# A nanobody against an integron-associated effector binding protein

The target is an integron-associated effector binding protein domain-containing protein from Bacillota.

Target sequence: MQTIIIVLDPGELVNPDLDLRYCVPDRIAELTNDSIRDNGYDYIDTEEHKPGPLMGIWLETEDAGENWPAVLNILQMEKFRGNDLSKSAKIYISDHEADDIENCVLVYPQ

Starting nanobody, numbered sequentially along the chain: QVQLQESGGGLVQAGGSLRLSCAASGSINDGVLAGWYRQAPGKQREFVAISFDGYTDYAGSVKGRFTISRDNAKNTVYLQMNSLEPEDTAVYYCNVDVGRRDYWGQGTQVTVSA

Co-folded model of the target and the binder:
């Protein structure tokens, strides 16, 4: 399985609702008929990001390079808890199971 | 496992103030995200405030009126609510994320009368 990670910065959101950890991956799985599935969440704490951590939403799929544009399209077409997530989200991918963004490639924004 | 218990809700006149408390049964200090949410009857739960270390943020409808804070020694999160309006009427819930485990309190009712 390959990895797609949506990274959100709560400070860039109009509504930094932590329910995004659940409603975002759930909606993506629904719209893609489980071809892109929820693989949990975690907080990304970097020395460069202050104050506060980034929130990472992990997704799993068979081909991240093929499927990540569908994730972006969903973020562009729908609001989540009142947020347009496409305005500030970053998307990372890997061709393997990856536990952190350091082993991934940033694909959005390009 | 963390248990959360909110308190401090009640009936208050518009323009009044309340302070909500959320007591945790375990440590909530180390890199824990804490937040307050509210739900009025027939509506979706909405975000009110979050806190993480020195970071805080608020829903636009409560900015300037509400303040989230914590007392790490008491494992307690607070919401100071000033200049209350009838539209603030809701059940208020605290939420914490500890070690990537999401915990919610049972809620405390806040009712603001005109």
């Amino acid at each position: 399985m390959q990895t797609i990670i949506i990274v959100l910065d709560p400070g860039e959101l109009v509504n930094p609702d932590l329910d995004l950890r659940y409603c975002v991956p759930d909606r993506i799985a629904e719209l893609t008929n489980d071809s892109i599935r929820d693989n949990g969440y975690d907080y990304i704490d970097t020395e460069e990001h202050k104050p506060g951590p980034l929130m990472g939403i992990w997704l799993e799929t068979e081909d991240a390079g093929e499927n990540w544009p569908a994730v972006l399209n969903i973020l562009q077409m729908e609001k989540f808890r009142g947020n347009d997530l496409s305005k500030s989200a970053k998307i990372y991918i890997s061709d393997h199971e990856a536990d952190d963004i350091e082993n991934c490639v940033l694909v959005y924004p390009q | 496992q963390v248990q959360l218990q909110e308190s401090g809700g009640g009936l208050v006149q518009a323009g009044g103030s309340l302070r909500l408390s959320c007591a945790a049964s375990g440590s909530i200090n180390d890199g824990v995200l804490a937040g307050w949410y509210r739900q009025a009857p027939g509506k979706q739960r909405e975000f009110v405030a979050i806190s993480f270390d020195g970071y805080t943020d608020y829903a636009g409808s409560v900015k300037g009126r509400f303040t989230i804070s914590r007392d790490n020694a008491k494992n307690t999160v607070y919401l100071q609510m000033n200049s209350l309006e009838p539209e603030d009427t809701a059940v208020y819930y605290c939420n914490v994320d500890v070690g990537r485990r999401d915990y919610w309190g049972q809620g405390t009712q806040v009712t603001v009368s005109a």

Every structure and effect described here comes from computational prediction, not from measurement.

## The CDR2 and CDR3 contacts

With Y55R and R100V, predicted engagement of the target wanes. In the starting binder, Tyr55 in CDR2 lies against the target's Pro10, Gly11 and Pro51, hydrogen bonding to the backbone of the first two. Arg100 in CDR3 forms a salt bridge with target Asp42 and a backbone hydrogen bond to Tyr41. The variant has no reliable pose, and either mutation could be responsible.

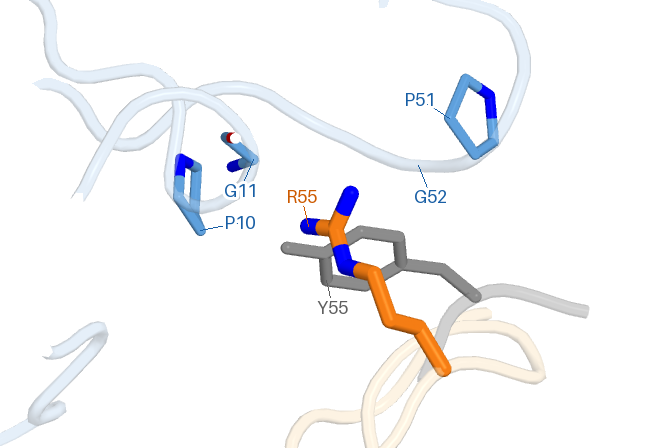
Y55R near target Pro10, Gly11 and Pro51, with the old side chain gray, the new one orange and the target's residues blue. The close-ups each come from a single predicted structure, whose polar contacts are dashed; the discussion ignores those that don't recur across predictions.

The next design carries F52M and D97E; relative to the best design so far, predicted binding deteriorates sharply. Binder Phe52 rests on target Pro53, while binder Asp97 pairs with target Arg21 and hydrogen bonds to Tyr41 and Tyr43. Glutamate keeps the charge but may be too long for that network, though the uncertain placement leaves this open.

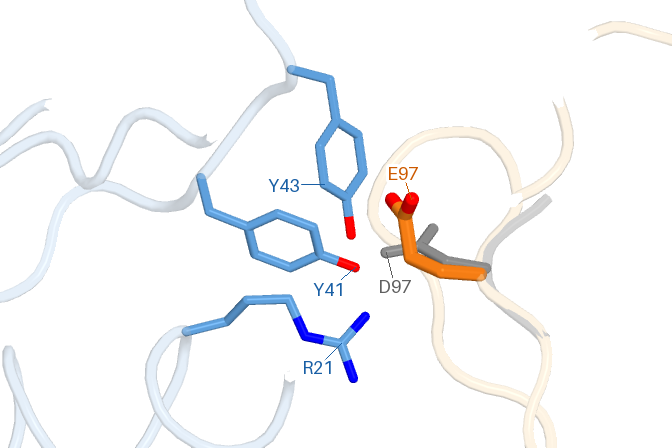
D97E, overlaid on the earlier pose, with target Arg21, Tyr41 and Tyr43.

For F52L alone, the model gives impaired binding and no dependable pose. Leucine is hydrophobic too, so the loss suggests that target Pro53 prefers the broad, flat face of an aromatic ring.

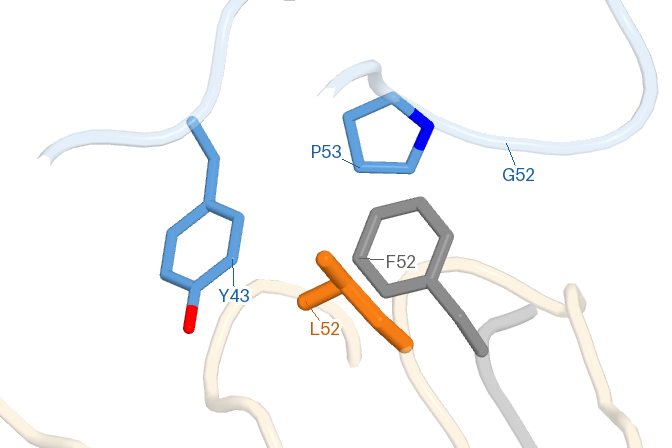
F52L beside target Tyr43, Gly52 and Pro53.

Here D53G lowers predicted binding. Binder Asp53 in CDR2 has no lasting contact with the target, and the variant cannot be placed reliably, so the contacts offer no explanation.

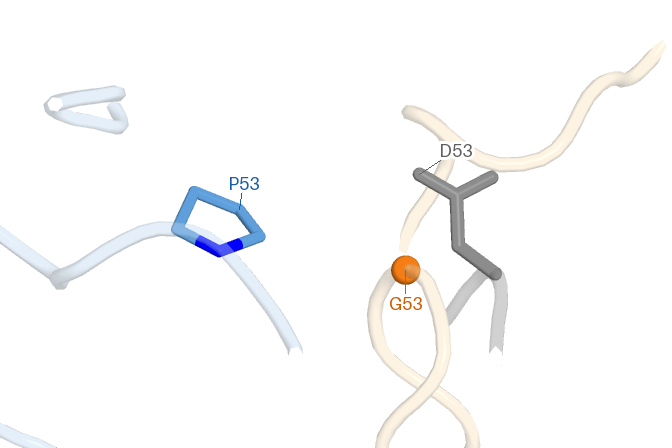
D53G near target Pro53.

With D97E and D102T, modelled engagement falls steeply. Like Asp97, the binder's Asp102 in CDR3 forms a salt bridge with target Arg21, and it also hydrogen bonds to Tyr22. Lengthening one acid and removing the other plausibly disrupts their shared hold on the arginine, but no clear pose emerges to confirm it.

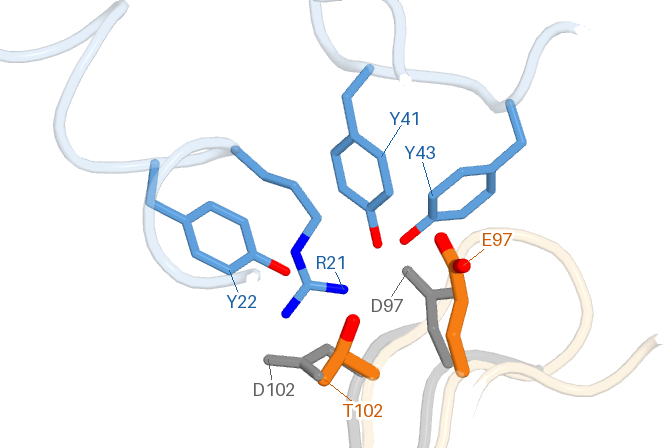
D97E and D102T, overlaid on the earlier pose, with target Arg21, Tyr22, Tyr41 and Tyr43.

Pairing I50G with D102E weakens computed binding and leaves the complex ill-defined. Binder Ile50 in CDR2 only grazes target Pro16, but glycine could loosen the fold around it. Glu102 keeps its charge while changing its reach toward target Arg21. The two effects cannot be separated.

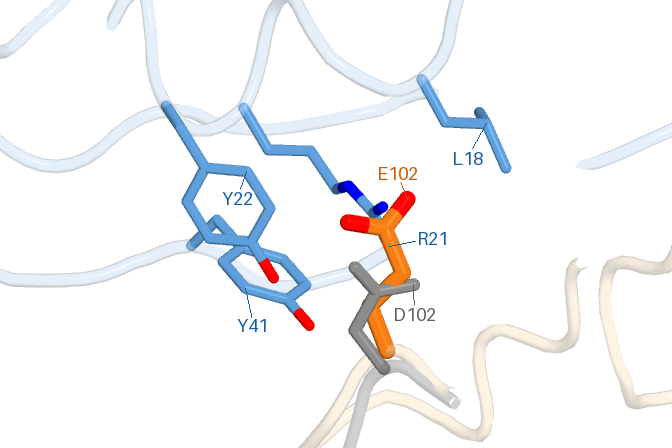
D102E, overlaid on the earlier pose, with target Leu18, Arg21, Tyr22 and Tyr41.

## Around the target's prolines

The model shows D57V leaving binding essentially unaltered. Binder Asp57 in CDR2 sits against target Pro16, whereas valine just brushes Pro10 and Gly11. The binder's framework Arg45 gains a salt bridge with target Asp17. The charge at position 57 appears dispensable, but with no net gain the starting design stays.

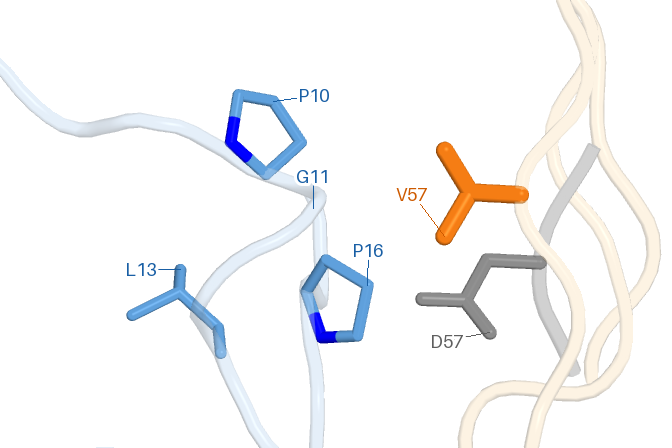
D57V among target Pro10, Gly11, Leu13 and Pro16.

Together, Y55Q and R100K lower predicted binding. Lysine could still pair with target Asp42, and glutamine can hydrogen bond, but it has no ring to lay against Pro10 and Gly11. That lost surface is a possible cause, although the variant has no trustworthy pose.

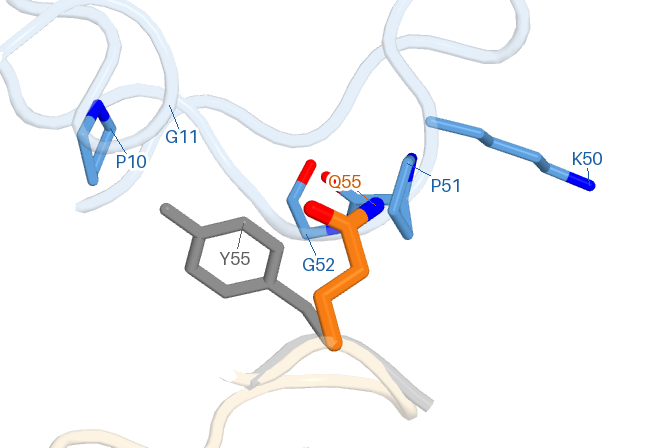
Y55Q, overlaid on the earlier pose, with target Pro10, Gly11 and Pro51.

Expected engagement wanes with I50T and Y55G. Threonine makes binder position 50 smaller and more polar, and glycine removes the whole side chain covering target Pro10, Gly11 and Pro51. The pose is again unresolved. Every design lacking a ring at position 55 has lost ground, though always alongside another mutation.

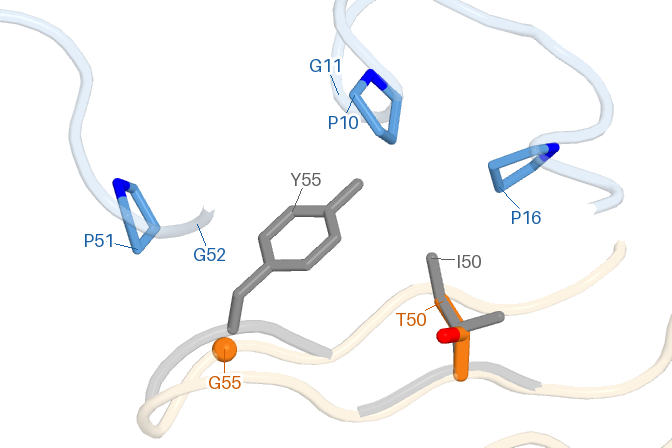
Y55G and I50T, overlaid on the earlier pose, with target Pro10, Gly11, Pro16 and Pro51.

Next come Y55F and R100L, and predicted binding improves. Binder Phe55 gives up the tyrosine's hydrogen bonds but stays on target Pro10 and Gly11, touching Pro16 in place of Pro51. Leu100 loses the salt bridge, keeps the backbone hydrogen bond to target Tyr41, and spreads across Tyr41, Asp42 and Tyr43. Elsewhere, binder Asp53 settles against target Gly52, and binder Arg45 loses its salt bridge with target Asp19.

Nonpolar packing seems to outweigh the lost polar bonds, which are often worth little when exposed to water. Neither mutation can be credited alone, and both carry forward in the best design so far.

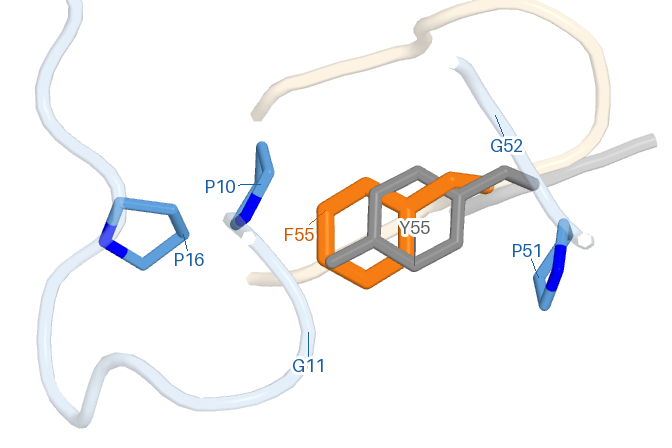
Y55F with target Pro10, Gly11, Pro16 and Pro51.

On this background, the model gives improved binding for D53G. Binder Asp53 now lies against target Gly52 and Pro53, close to the like charge of target Asp45. Glycine removes that charge and only skims Pro53. The binder's Val32 gains packing on target Tyr43, Phe52 reaches Leu18, and Arg45 recovers Asp19. Meanwhile, binder Leu33 leaves Tyr43, and Tyr37 loses its hydrogen bond to the Leu18 backbone.

The same mutation hurt the starting design, where Asp53 had no lasting contact, so relief of repulsion may pay only once the loop sits this close. D53G is kept.

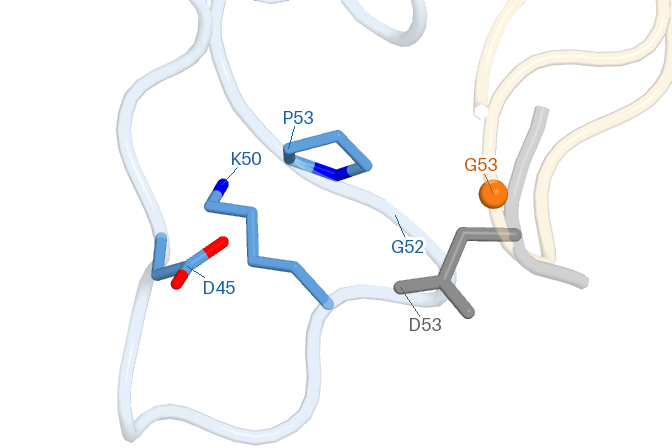
D53G beside target Asp45, Gly52 and Pro53.

## The loops facing target Leu18 and Arg21

Here L33A with F52L greatly lowers predicted binding. In the best design so far, Leu33 in CDR1 touches target Leu18, and Phe52 nestles among target Pro10, Leu18, Tyr43, Pro53 and Leu54. Both replacements remove bulk from this hydrophobic patch, and the model finds no settled pose.

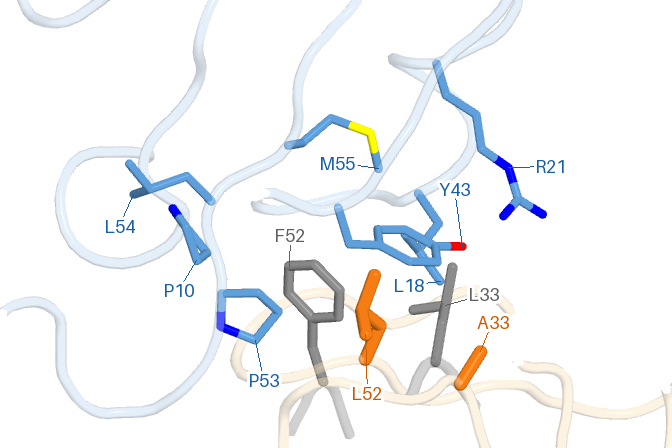
F52L and L33A with target Pro10, Leu18, Tyr43, Pro53 and Leu54.

With F52L by itself, computed engagement also drops steeply, and placement is uncertain. This mutation is thus enough for a large loss without L33A. It costs more than in the starting design, perhaps because the binder's ring now has more target surface around it.

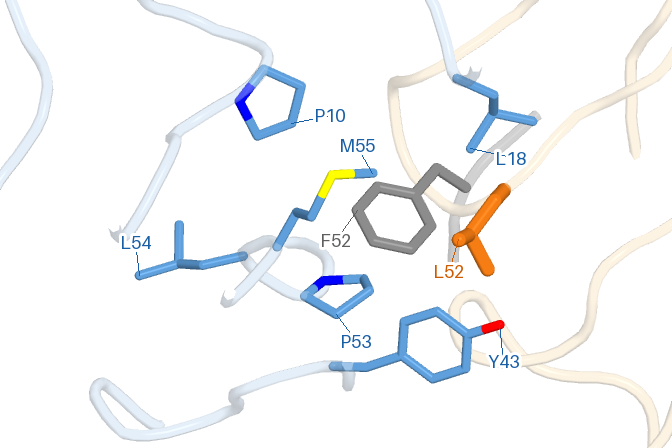
F52L amid target Pro10, Leu18, Tyr43, Pro53 and Leu54.

For D102L, predicted binding deteriorates severely, with no reliable pose. Leucine is close to aspartate in size but can form neither the salt bridge to target Arg21 nor the hydrogen bond to Tyr22. This single mutation suggests that binder position 102 needs its carboxylate.

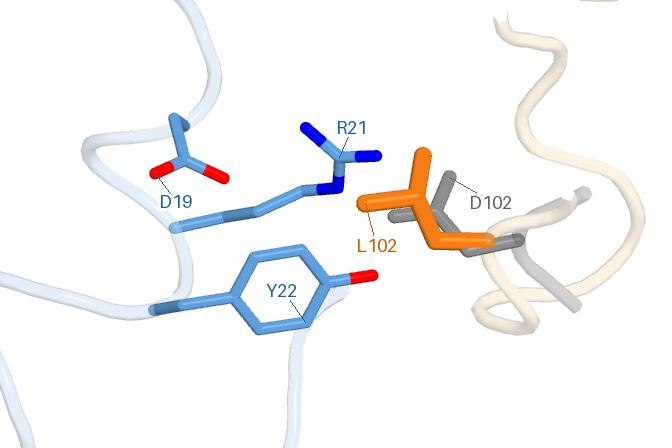
D102L, overlaid on the earlier pose, with target Asp19, Arg21 and Tyr22.

The model gives strongly impaired binding for N29S with F52L, and cannot position the variant. Binder Asn29 in CDR1 makes no persistent target contact. Losing the Phe52 ring is sufficient to explain the result, so little is learned about serine.

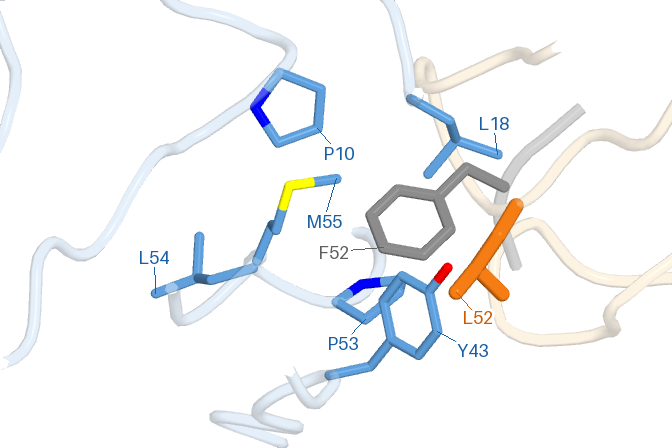
F52L, from the design with N29S, near target Leu18, Tyr43 and Pro53.

Combining F52L with V98L sharply lowers expected binding. Binder Val98 in CDR3 has no regular contact with the target, and enlarging it does not make up for the smaller side chain at position 52. The pose remains undetermined.

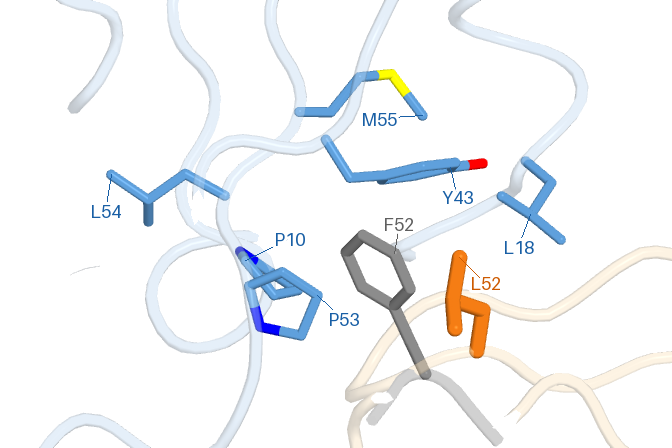
F52L, from the design with V98L, near target Pro10, Leu18 and Pro53.

With F52N and G54P, predicted engagement falls heavily. Asparagine brings a small polar group to the hydrophobic patch. Binder Gly54 makes a backbone-to-backbone hydrogen bond with target Pro51, and proline lacks the amide hydrogen to donate it. Either change could do the damage, and no credible pose distinguishes them.

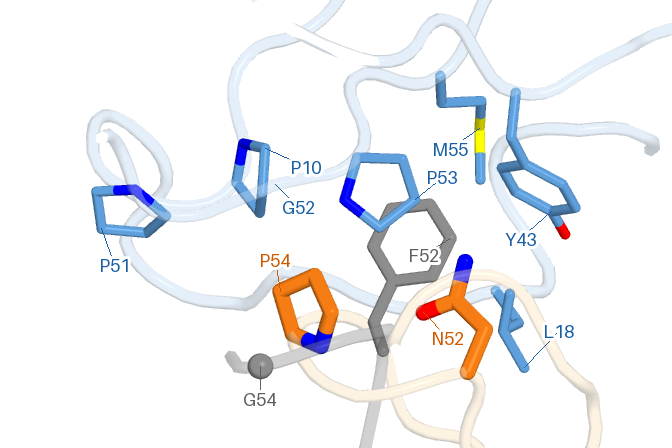
F52N and G54P with target Leu18, Tyr43, Pro51 and Pro53.

## Within CDR1

For G31A with A34V, predicted binding improves, and both mutations are kept. Neither binder position holds a contact with the target before or after, so contacts do not explain the gain. The larger side chains may steady CDR1 around Val32 and Leu33, but that is conjecture.

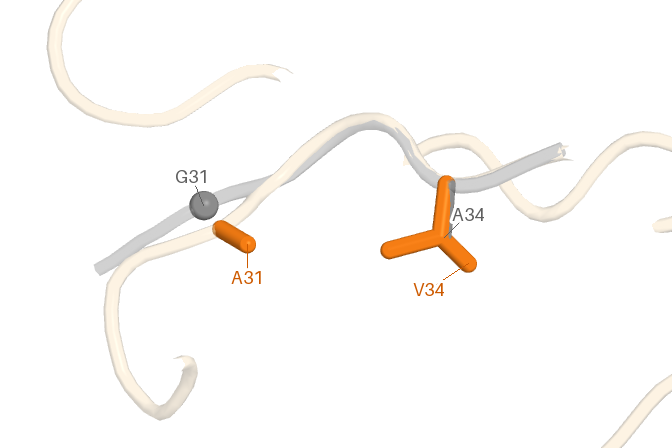
G31A and A34V, with no target residue close enough to be drawn.

## The whole interface

The best design overall carries G31A, A34V, D53G, Y55F and R100L. Its interface is modelled with confidence, and its predicted binding is far better than the starting design's.

Final sequence: QVQLQESGGGLVQAGGSLRLSCAASGSINDAVLVGWYRQAPGKQREFVAISFGGFTDYAGSVKGRFTISRDNAKNTVYLQMNSLEPEDTAVYYCNVDVGLRDYWGQGTQVTVSA

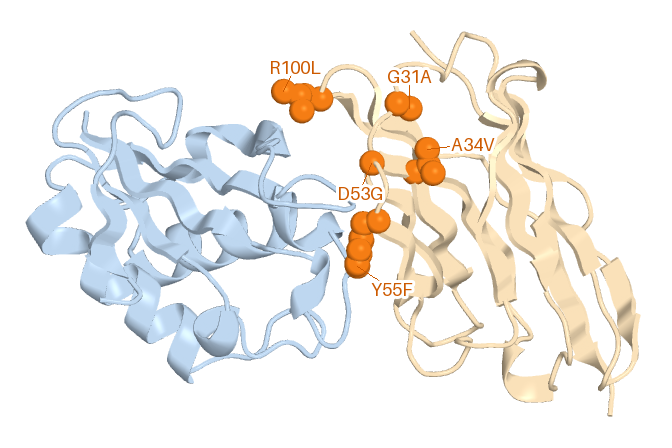
The final complex, with the target pale blue, the binder pale orange and the side chains that differ from the start as orange spheres.

The predictions favor a binder with aromatic rings in CDR2. Phe52 fills the patch formed by target Pro10, Leu18, Tyr43, Pro53 and Leu54, and no replacement tried matches it. Phe55 covers target Pro10, Gly11, Pro16 and Pro51 without needing a hydroxyl. The binder's Val32, Leu33, Phe47 and Ile50 extend this nonpolar surface, as does Leu100, which lies along the target strand from Tyr41 to Tyr43.

They also favor short acids at binder positions 97 and 102, holding target Arg21 and bonding to the nearby tyrosines. The evidence is firmer for Asp102, since Asp97 is never changed alone. In the framework, Arg45 pairs with target Asp19 and Tyr37 bonds to Asp17.

The modelled results argue against shrinking Phe52, losing the ring at position 55, or making position 102 hydrophobic. With Phe55 and Leu100 in place, glycine is preferred at binder position 53, where an acid would approach target Asp45. Proline at binder position 54 is suspect because it cannot keep the backbone bond to target Pro51.